User: The target is the molybdopterin synthase catalytic subunit.

Target sequence: MSNKCVDLVLITPEPLDESKVRSYVSDNTAGAISIFIGTTRNHFNGKKVLKLEYEAYTAMAVKQLQEICNDARLKWSLCKMAAVHRIGEVPVGQPSVMVAISSEHRHDAISAVSYVIDAIKASTTIWKKEVYEDGEGQWKANKECKWLNEDKGAP

Starting minibinder: SEELSPEEKLEMLSQLLKKLKRMKENKASPEAIAKTVKQIIAVAEKMSKEDRRNVYMVVYKLLEEIRAQ

The two are predicted to dock like this:
């Protein structure tokens, strides 16, 4: 009897629950778990970053995340999968995105995590603003979006 | 009599956004792009105010990318 796999797809303004994501992908048939955690770094283009602000068309982004997970299952044999993204303010050091995937063999889990995170950055209606220290917390748009810059040549 | 559900509208919008992205990649004509944008706006006008605002933002960002080509 085959069990139907259910992906955890979530977009939330709340801090990401690493423990929940980790336990969600536990599966007794899996021999590997691969996890990617994207965090806010404290510098970008030579400027000190205080935090990131994420905005999303949430209904569309959830749909896109599910489609990305479905596509990964067409490419690799996977057990369970979670793709979660935080929106709103994400302070330095805190996670903005987590992708966790379990599979019978490690190659599948590792390859699928890499694919999913790249697809999230390339294909979802989630966008990022970096908030720099200058201007007394004045918001500054940041043009670094892998999706928007993908077909530009090197500067 | 067959009015689209919110989920069906979101699916239709998703397909139109994918089409617009492919048109960007293929450097489609301005006329073709405008036609697809009109279809996207028509779907968005039948959605909630929050959905419409988000759709307009997504379309704006994608058109900026196309213009930068």
């Amino acid at each position: 009897m085959s069990n139907k796999c259910v992906d955890l797809v979530l977009i939330t303004p709340e801090p990401l629950d690493e423990s929940k994501v980790r336990s969600y992908v536990s599966d007794n048939t899996a021999g590997a778990i691969s996890i990617f955690i994207g965090t806010t770094r404290n510098h970008f283009n030579g400027k000190k970053v205080l935090k990131l602000e994420y905005e999303a068309y949430t209904a569309m982004a959830v749909k896109q995340l599910q489609e990305i997970c479905n596509d990964a299952r067409l490419k690799w044999s996977l057990c369970k999968m979670a793709a979660v993204h935080r929106i709103g303010e994400v302070p330095v050091g805190q996670p903005s995105v987590m992708v966790a995937i379990s599979s019978e063999h490690r190659h599948d889990a590792i390859s699928a995590v890499s694919y999913v995170i790249d697809a999230i950055k390339a294909s979802t209606t989630i966008w990022k603003k970096e908030v720099y220290e200058d201007g007394e917390g004045q918001w500054k748009a940041n043009k670094e979006c892998k999706w928007l810059n993908e077909d530009k040549g090197a500067p | 009599s067959e009015e689209l559900s919110p989920e069906e509208k979101l699916e239709m919008l998703s397909q139109l956004l994918k089409k617009l992205k492919r048109m960007k990649e293929n450097k489609a004509s301005p006329e073709a792009i405008a036609k697809t944008v009109k279809q996207i706006i028509a779907v968005a006008e039948k959605m909630s105010k929050e959905d419409r605002r988000n759709v307009y933002m997504v379309v704006y960002k994608l058109l900026e990318e196309i213009r930068a080509q």

All structures and binding effects here are computed estimates, untested by experiment.

Does L13I/M47Y/N54E/K61W make the binder stick better?

Advisor: No, predicted binding is worse. Binder Leu13 lies against target Tyr57 and Met60, whereas Ile13 reaches only Met60, and Tyr47 loses methionine's faint touch on Tyr57. Binder Glu54 and Trp61 still meet target Tyr57 and Trp127, respectively. The pose shifts, and no single mutation can be blamed.

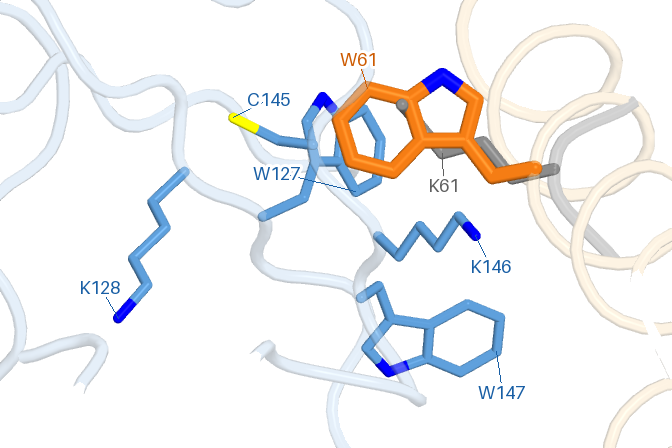
K61W near target Trp127 and Trp147, with the old side chain gray, the new one orange and target residues blue. Here and below, any dashes link polar atoms that lie close in one sampled model; a bond that most other predictions lack is treated as absent in the text.

User: Is K18D/V55L enhancing, neutral or detrimental for affinity?

Advisor: Strongly detrimental in the prediction, with no reliable binding pose. In the reference, binder Lys18 forms a salt bridge with target Glu67, and Val55 rests on target Tyr57. Aspartate probably turns that attraction into repulsion, while the larger leucine may fit poorly.

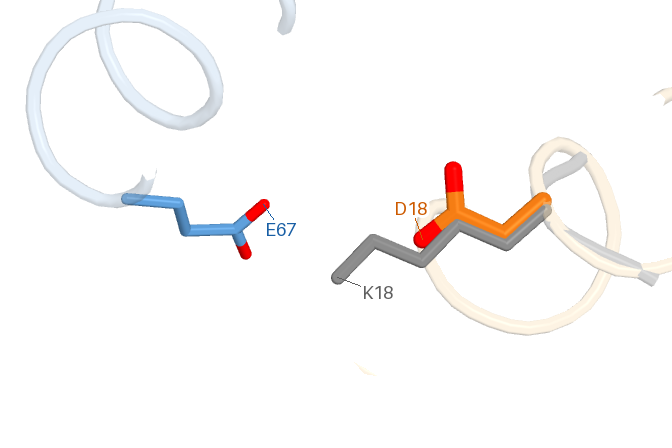
K18D beside target Glu67, overlaid on the reference pose.

User: Could M47W cost the binder some of its grip?

Advisor: Yes, the modeled grip loosens greatly. Met47, in a binder loop, only grazes target Tyr57, and tryptophan makes no lasting contact. The binder moves, and its Asp51 stops packing against Tyr57, suggesting that bulk here disturbs the neighboring interface.

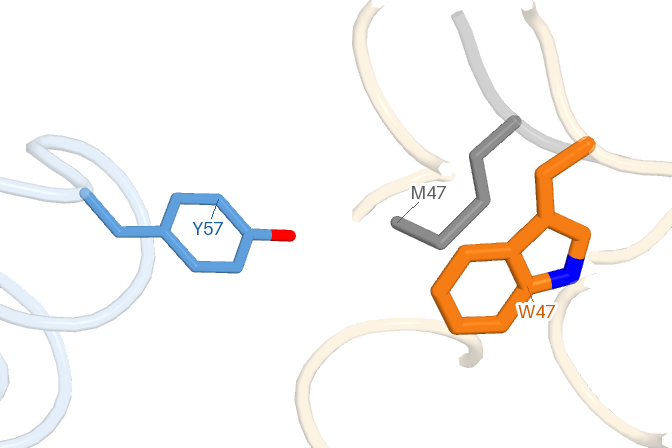
M47W with target Tyr57.

User: Does L10S hurt binding?

Advisor: Yes, it is predicted to hurt badly, leaving no dependable pose. Leu10, on the binder's first helix, nestles against target Ala59, Met60 and Lys63. Small, polar serine presumably cannot replace that hydrophobic cover.

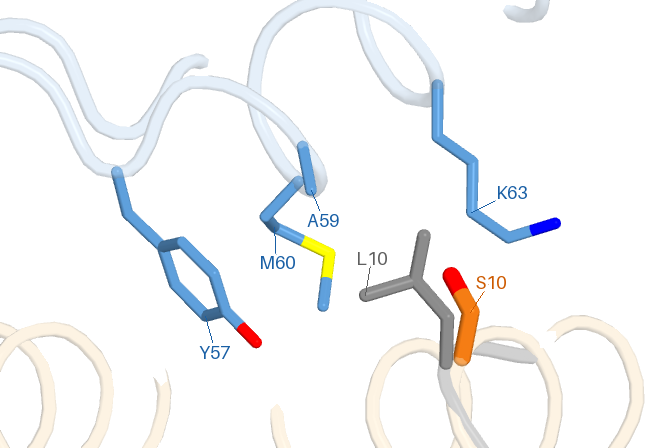
L10S overlaid on the reference pose, near target Ala59, Met60 and Lys63.

User: Does the L10V/K61I variant weaken or strengthen the association?

Advisor: It weakens the computed association. Binder Val10 keeps target Met60 but loses Ala59 and Lys63, while Ile61 stays on target Trp127. Binder Asn54 gains Trp127, but Leu13 and Leu17 come off Met60. Valine's shorter reach is a plausible cause, though it is not isolated.

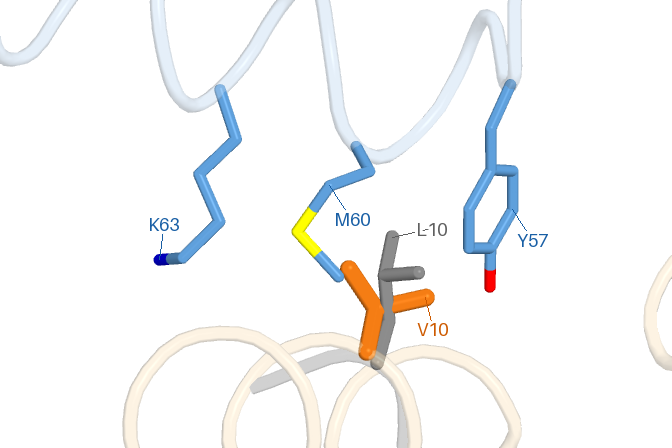
L10V with target Tyr57, Met60 and Lys63, the reference overlaid on the new pose.

User: Does the binder hold on better with L10I/L13F/K21R/D51N?

Advisor: No, expected binding is far worse. In a shifted pose, binder Ile10 only skims the target, and Leu17 leaves target Met60, although Phe13 keeps leucine's partners. Arg21 moves a backbone hydrogen bond from target Ala122 to Ser123, and Asn51 loses aspartate's hydrogen bond to target Tyr57. Several losses may add up.

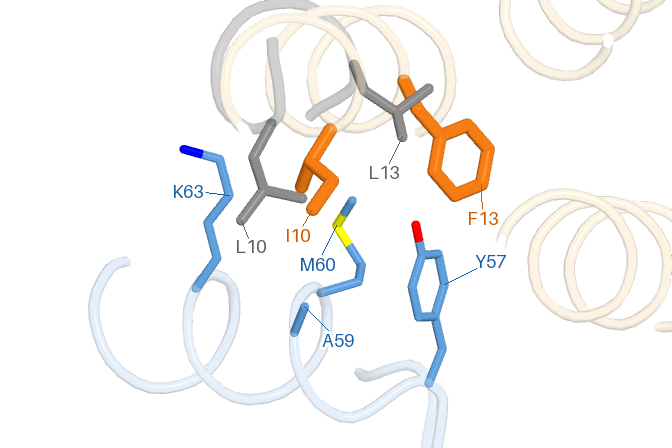
L10I/L13F with target Tyr57, Ala59, Met60 and Lys63.

User: How would you classify L17F/K61R: enhancing, neutral or detrimental?

Advisor: Enhancing, by prediction, so this variant becomes the reference. Binder Phe17 keeps the contact with target Met60, and Arg61, on the third helix, keeps target Trp127. The pose shifts, costing binder Leu13 its packing with Met60 and Asp51 its packing with target Tyr57. Both new side chains offer broad, flat surfaces, but the contacts alone do not explain the gain.

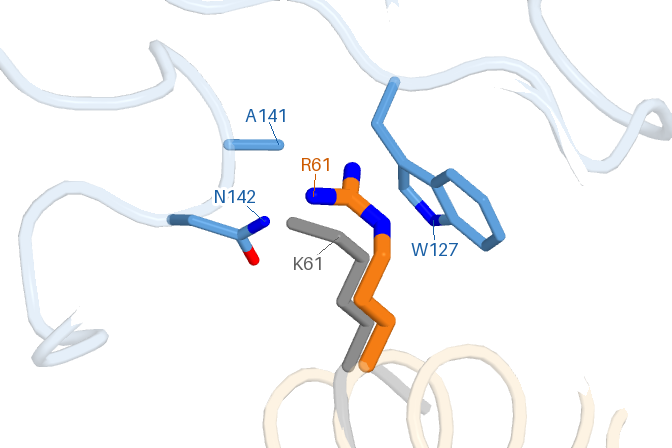
K61R with target Trp127, Ala141 and Asn142, the earlier binder overlaid on the new pose.

User: Could K18L/M47W loosen the grip?

Advisor: Yes, the predicted grip loosens sharply. Binder Leu18 cannot keep the salt bridge to target Glu67, and Trp47 only brushes target Tyr57. The binder shifts, bringing its Lys21 and Lys24 near the like-charged target Lys143. M47W is unfavorable alone, so the lost bridge need not be the whole cause.

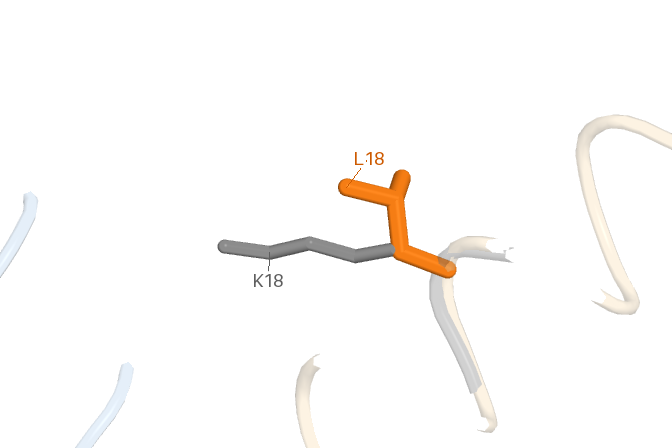
K18L, the reference overlaid on the new pose, with no target residue close enough to draw.

User: Does F17N/R53K/V55Y/R61L hurt binding?

Advisor: Yes, severely in the model, which finds no convincing pose. In the reference, binder Phe17, Val55 and Arg61 meet target Met60, Tyr57 and Trp127, respectively, while Arg53 has no stable partner. Polar asparagine against methionine and bulky tyrosine in valine's place are both suspects.

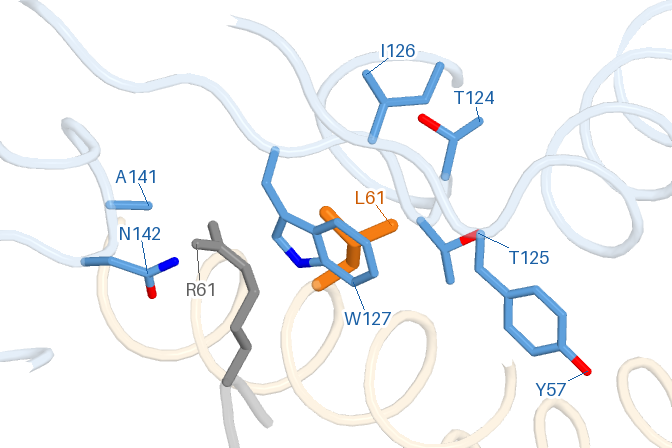
R61L overlaid on the reference pose, near target Tyr57, Thr125 and Trp127.

User: Does K21M weaken or strengthen the association?

Advisor: It strengthens the predicted association and joins L17F/K61R in the reference. Binder Lys21, which hydrogen-bonds to the backbone of target Ala122, gives way to a methionine lying against target Ser123. As the pose adjusts, binder Leu13 regains target Met60, and Phe17 adds target Tyr57 and Thr125. A flexible nonpolar side chain seems to let the first helix seat better.

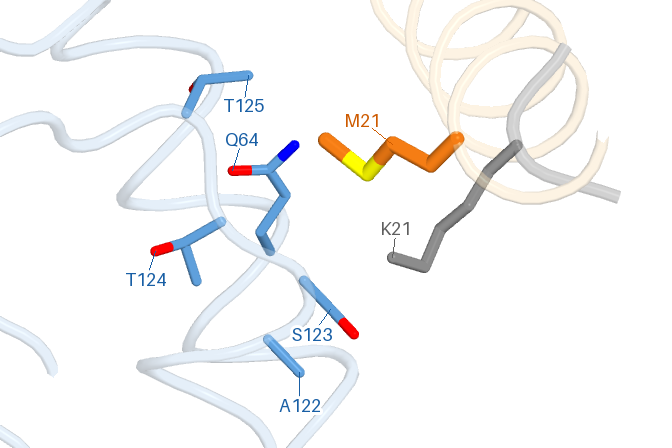
K21M with target Ala122, Ser123 and Thr125.

User: Does K18R/D51Y/V55E/L62K make the binder stick better?

Advisor: No, computed binding is much worse, with no trustworthy pose. Binder Val55 and Leu62 normally touch target Tyr57 and Trp127, so the variant may bury charges against those rings. It also replaces binder Asp51, a hydrogen-bond partner of Tyr57, though Arg18 preserves the charge that suits target Glu67.

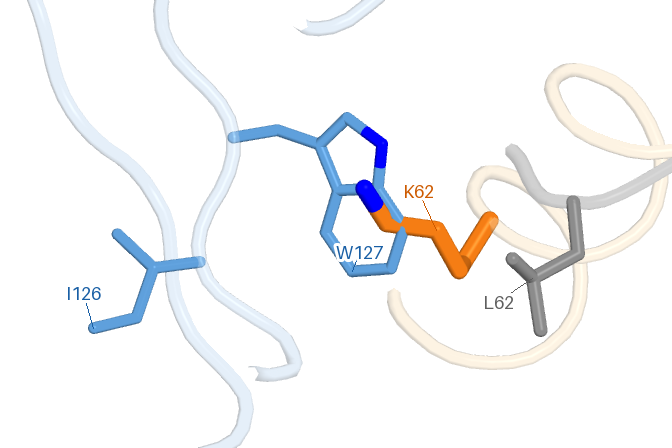
L62K overlaid on the reference pose, beside target Ile126 and Trp127.

User: Is S14N/Q69E enhancing, neutral or detrimental?

Advisor: About neutral in the prediction, so the reference stands. Binder Asn14 keeps serine's contacts with target Met60 and Lys63 and adds hydrogen bonds to Gln64 and Glu67. At the binder's tip, Glu69 retains little of glutamine's contact with target Trp147. The effects may cancel, or both may be small.

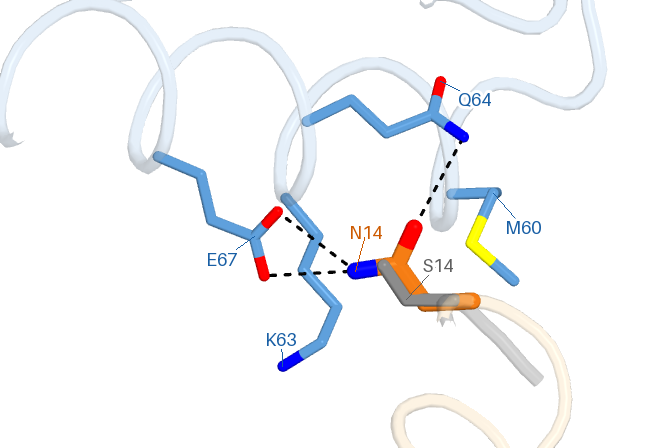
S14N with target Met60, Lys63, Gln64 and Glu67.

User: Could L10M/E25D/D51E/L62G cost some grip?

Advisor: Yes, the modeled grip loosens. Binder Met10 keeps leucine's partners, Glu51 still hydrogen-bonds to target Tyr57, and Asp25 stays off the interface. Gly62, however, loses target Trp127 and may destabilize its helix. Binder Lys18, Val55 and Met57 also lose target Glu67, Tyr57 and Glu55, respectively.

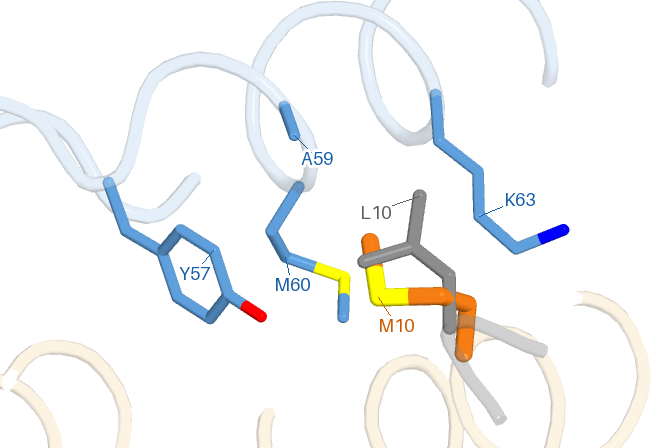
L10M with target Tyr57, Ala59, Met60 and Lys63.

User: Does V55W hurt binding?

Advisor: Yes, predicted binding suffers greatly, and no credible pose emerges. Binder Val55 sits against target Tyr57, apparently with too little room for tryptophan's double ring. Crowding could also contribute in the earlier variants with larger residues here.

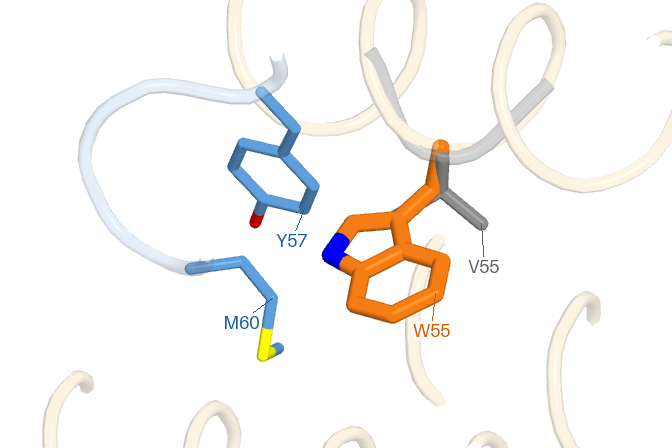
V55W overlaid on the reference pose, near target Tyr57 and Met60.

User: Does D51E/M57L weaken or strengthen the association?

Advisor: It weakens it in the model, and the pose shifts. Binder Met57 spans target Glu55, Ala56 and Trp127, whereas branched leucine only grazes Glu55. Binder Glu51 loses the hydrogen bond to target Tyr57. Glutamate makes that bond in another variant, so leucine's shorter reach may matter more.

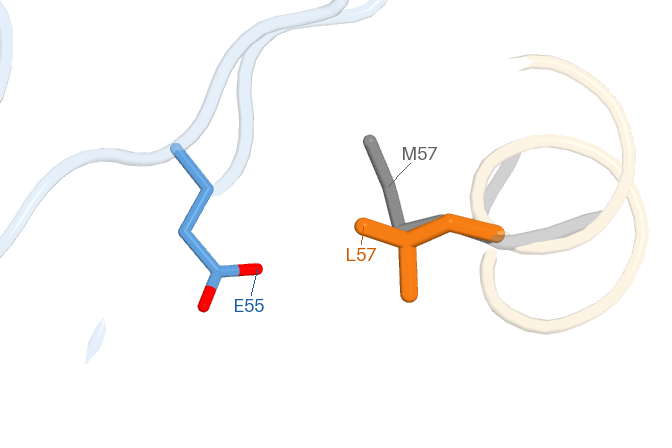
M57L beside target Glu55, the reference overlaid on the new pose.

User: Does V55F/E65V help the binder stick?

Advisor: No, it is expected to bind far worse. Binder Phe55 loses valine's contact with target Tyr57, and Val65 cannot make glutamate's hydrogen bond to target Trp127. The binder shifts, pulling its Leu13 and Ser14 off target Met60 and its Phe17 off Tyr57. Changes on the third helix thus appear to unseat the first.

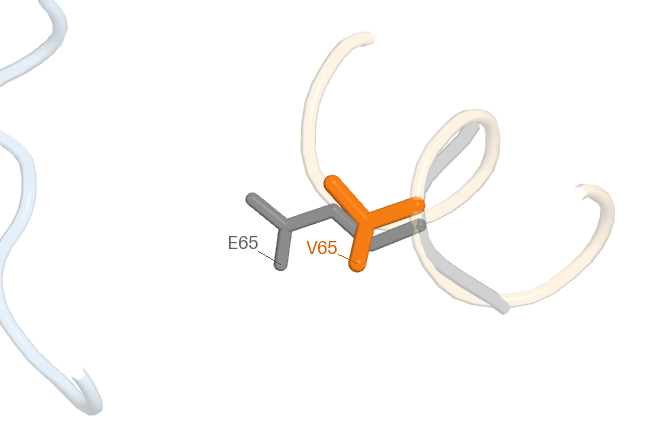
E65V, the reference overlaid on the new pose, with no target residue near enough to show.

User: How does E11Y/F17Q/D51F/E65F rate: enhancing, neutral or detrimental?

Advisor: Highly detrimental by prediction, with no reliable pose. The binder gives up Glu11's salt bridge to target Lys63 and the hydrogen bonds from Asp51 and Glu65 to target Tyr57 and Trp127. Polar glutamine also replaces binder Phe17 against target Tyr57, Met60 and Thr125. Any of these could contribute.

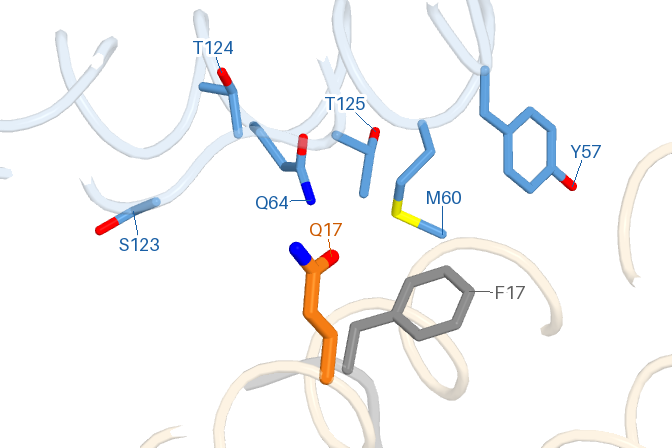
F17Q overlaid on the reference pose, near target Tyr57, Met60 and Thr125.

User: Could S14N/I41L/V43L/R61H loosen the grip?

Advisor: No, the predicted grip tightens, making this the reference. Binder Asn14 again hydrogen-bonds to target Gln64 and Glu67. His61 trades arginine's salt bridge with target Glu55 for a hydrogen bond, keeping target Trp127 but losing Trp139. Binder Leu13 gains target Tyr57 as Val55 loses it. Positions 41 and 43, on the binder's second helix, stay off the interface but could act indirectly. No mutation can take sole credit.

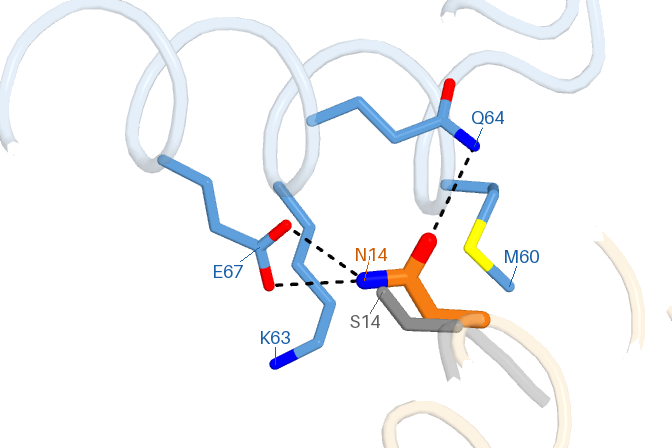
S14N among target Met60, Lys63, Gln64 and Glu67.

User: Which design is best overall, and what does this target want?

Advisor: The best carries S14N/L17F/K21M/I41L/V43L/K61H and is predicted to bind far better than the start.

Its sequence: SEELSPEEKLEMLNQLFKKLMRMKENKASPEAIAKTVKQILALAEKMSKEDRRNVYMVVYHLLEEIRAQ

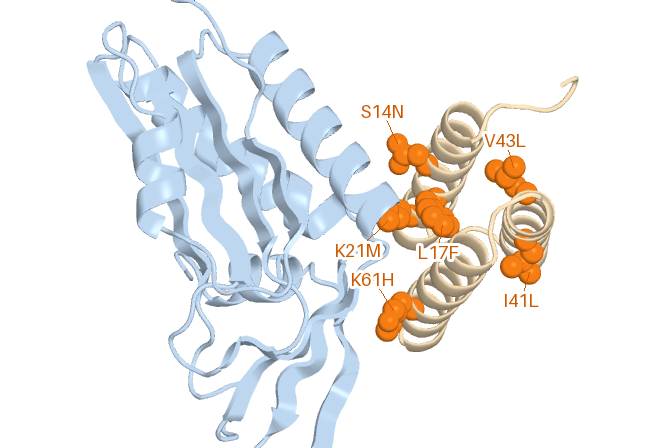
The whole complex, target pale blue and binder pale orange, with side chains that differ from the start as orange spheres.

The predictions favor nonpolar cover over target Tyr57 and Met60, supplied by binder Leu10, Leu13 and Phe17, with Met21 against target Ser123. Polar partners border this patch: binder Glu11 pairs with target Lys63, Lys18 with Glu67, and Asn14 with Gln64 and Glu67, though asparagine's own benefit is unproven.

On the third helix, they favor surrounding target Trp127 with hydrophobic Met57, Val58 and Leu62, a hydrogen bond from Glu65, and His61, which also bonds to target Glu55. Binder Asp51 hydrogen-bonds to target Tyr57, with Asn54 packed alongside.

They argue against serine at binder position 10 and tryptophan at 47 or 55. Compact valine remains the safest choice at 55, even without a steady contact in the best design. Less certainly, since the evidence comes from combined mutations, they disfavor polar residues at 17, losing the positive charge at 18, and stripping away the contacts around target Trp127.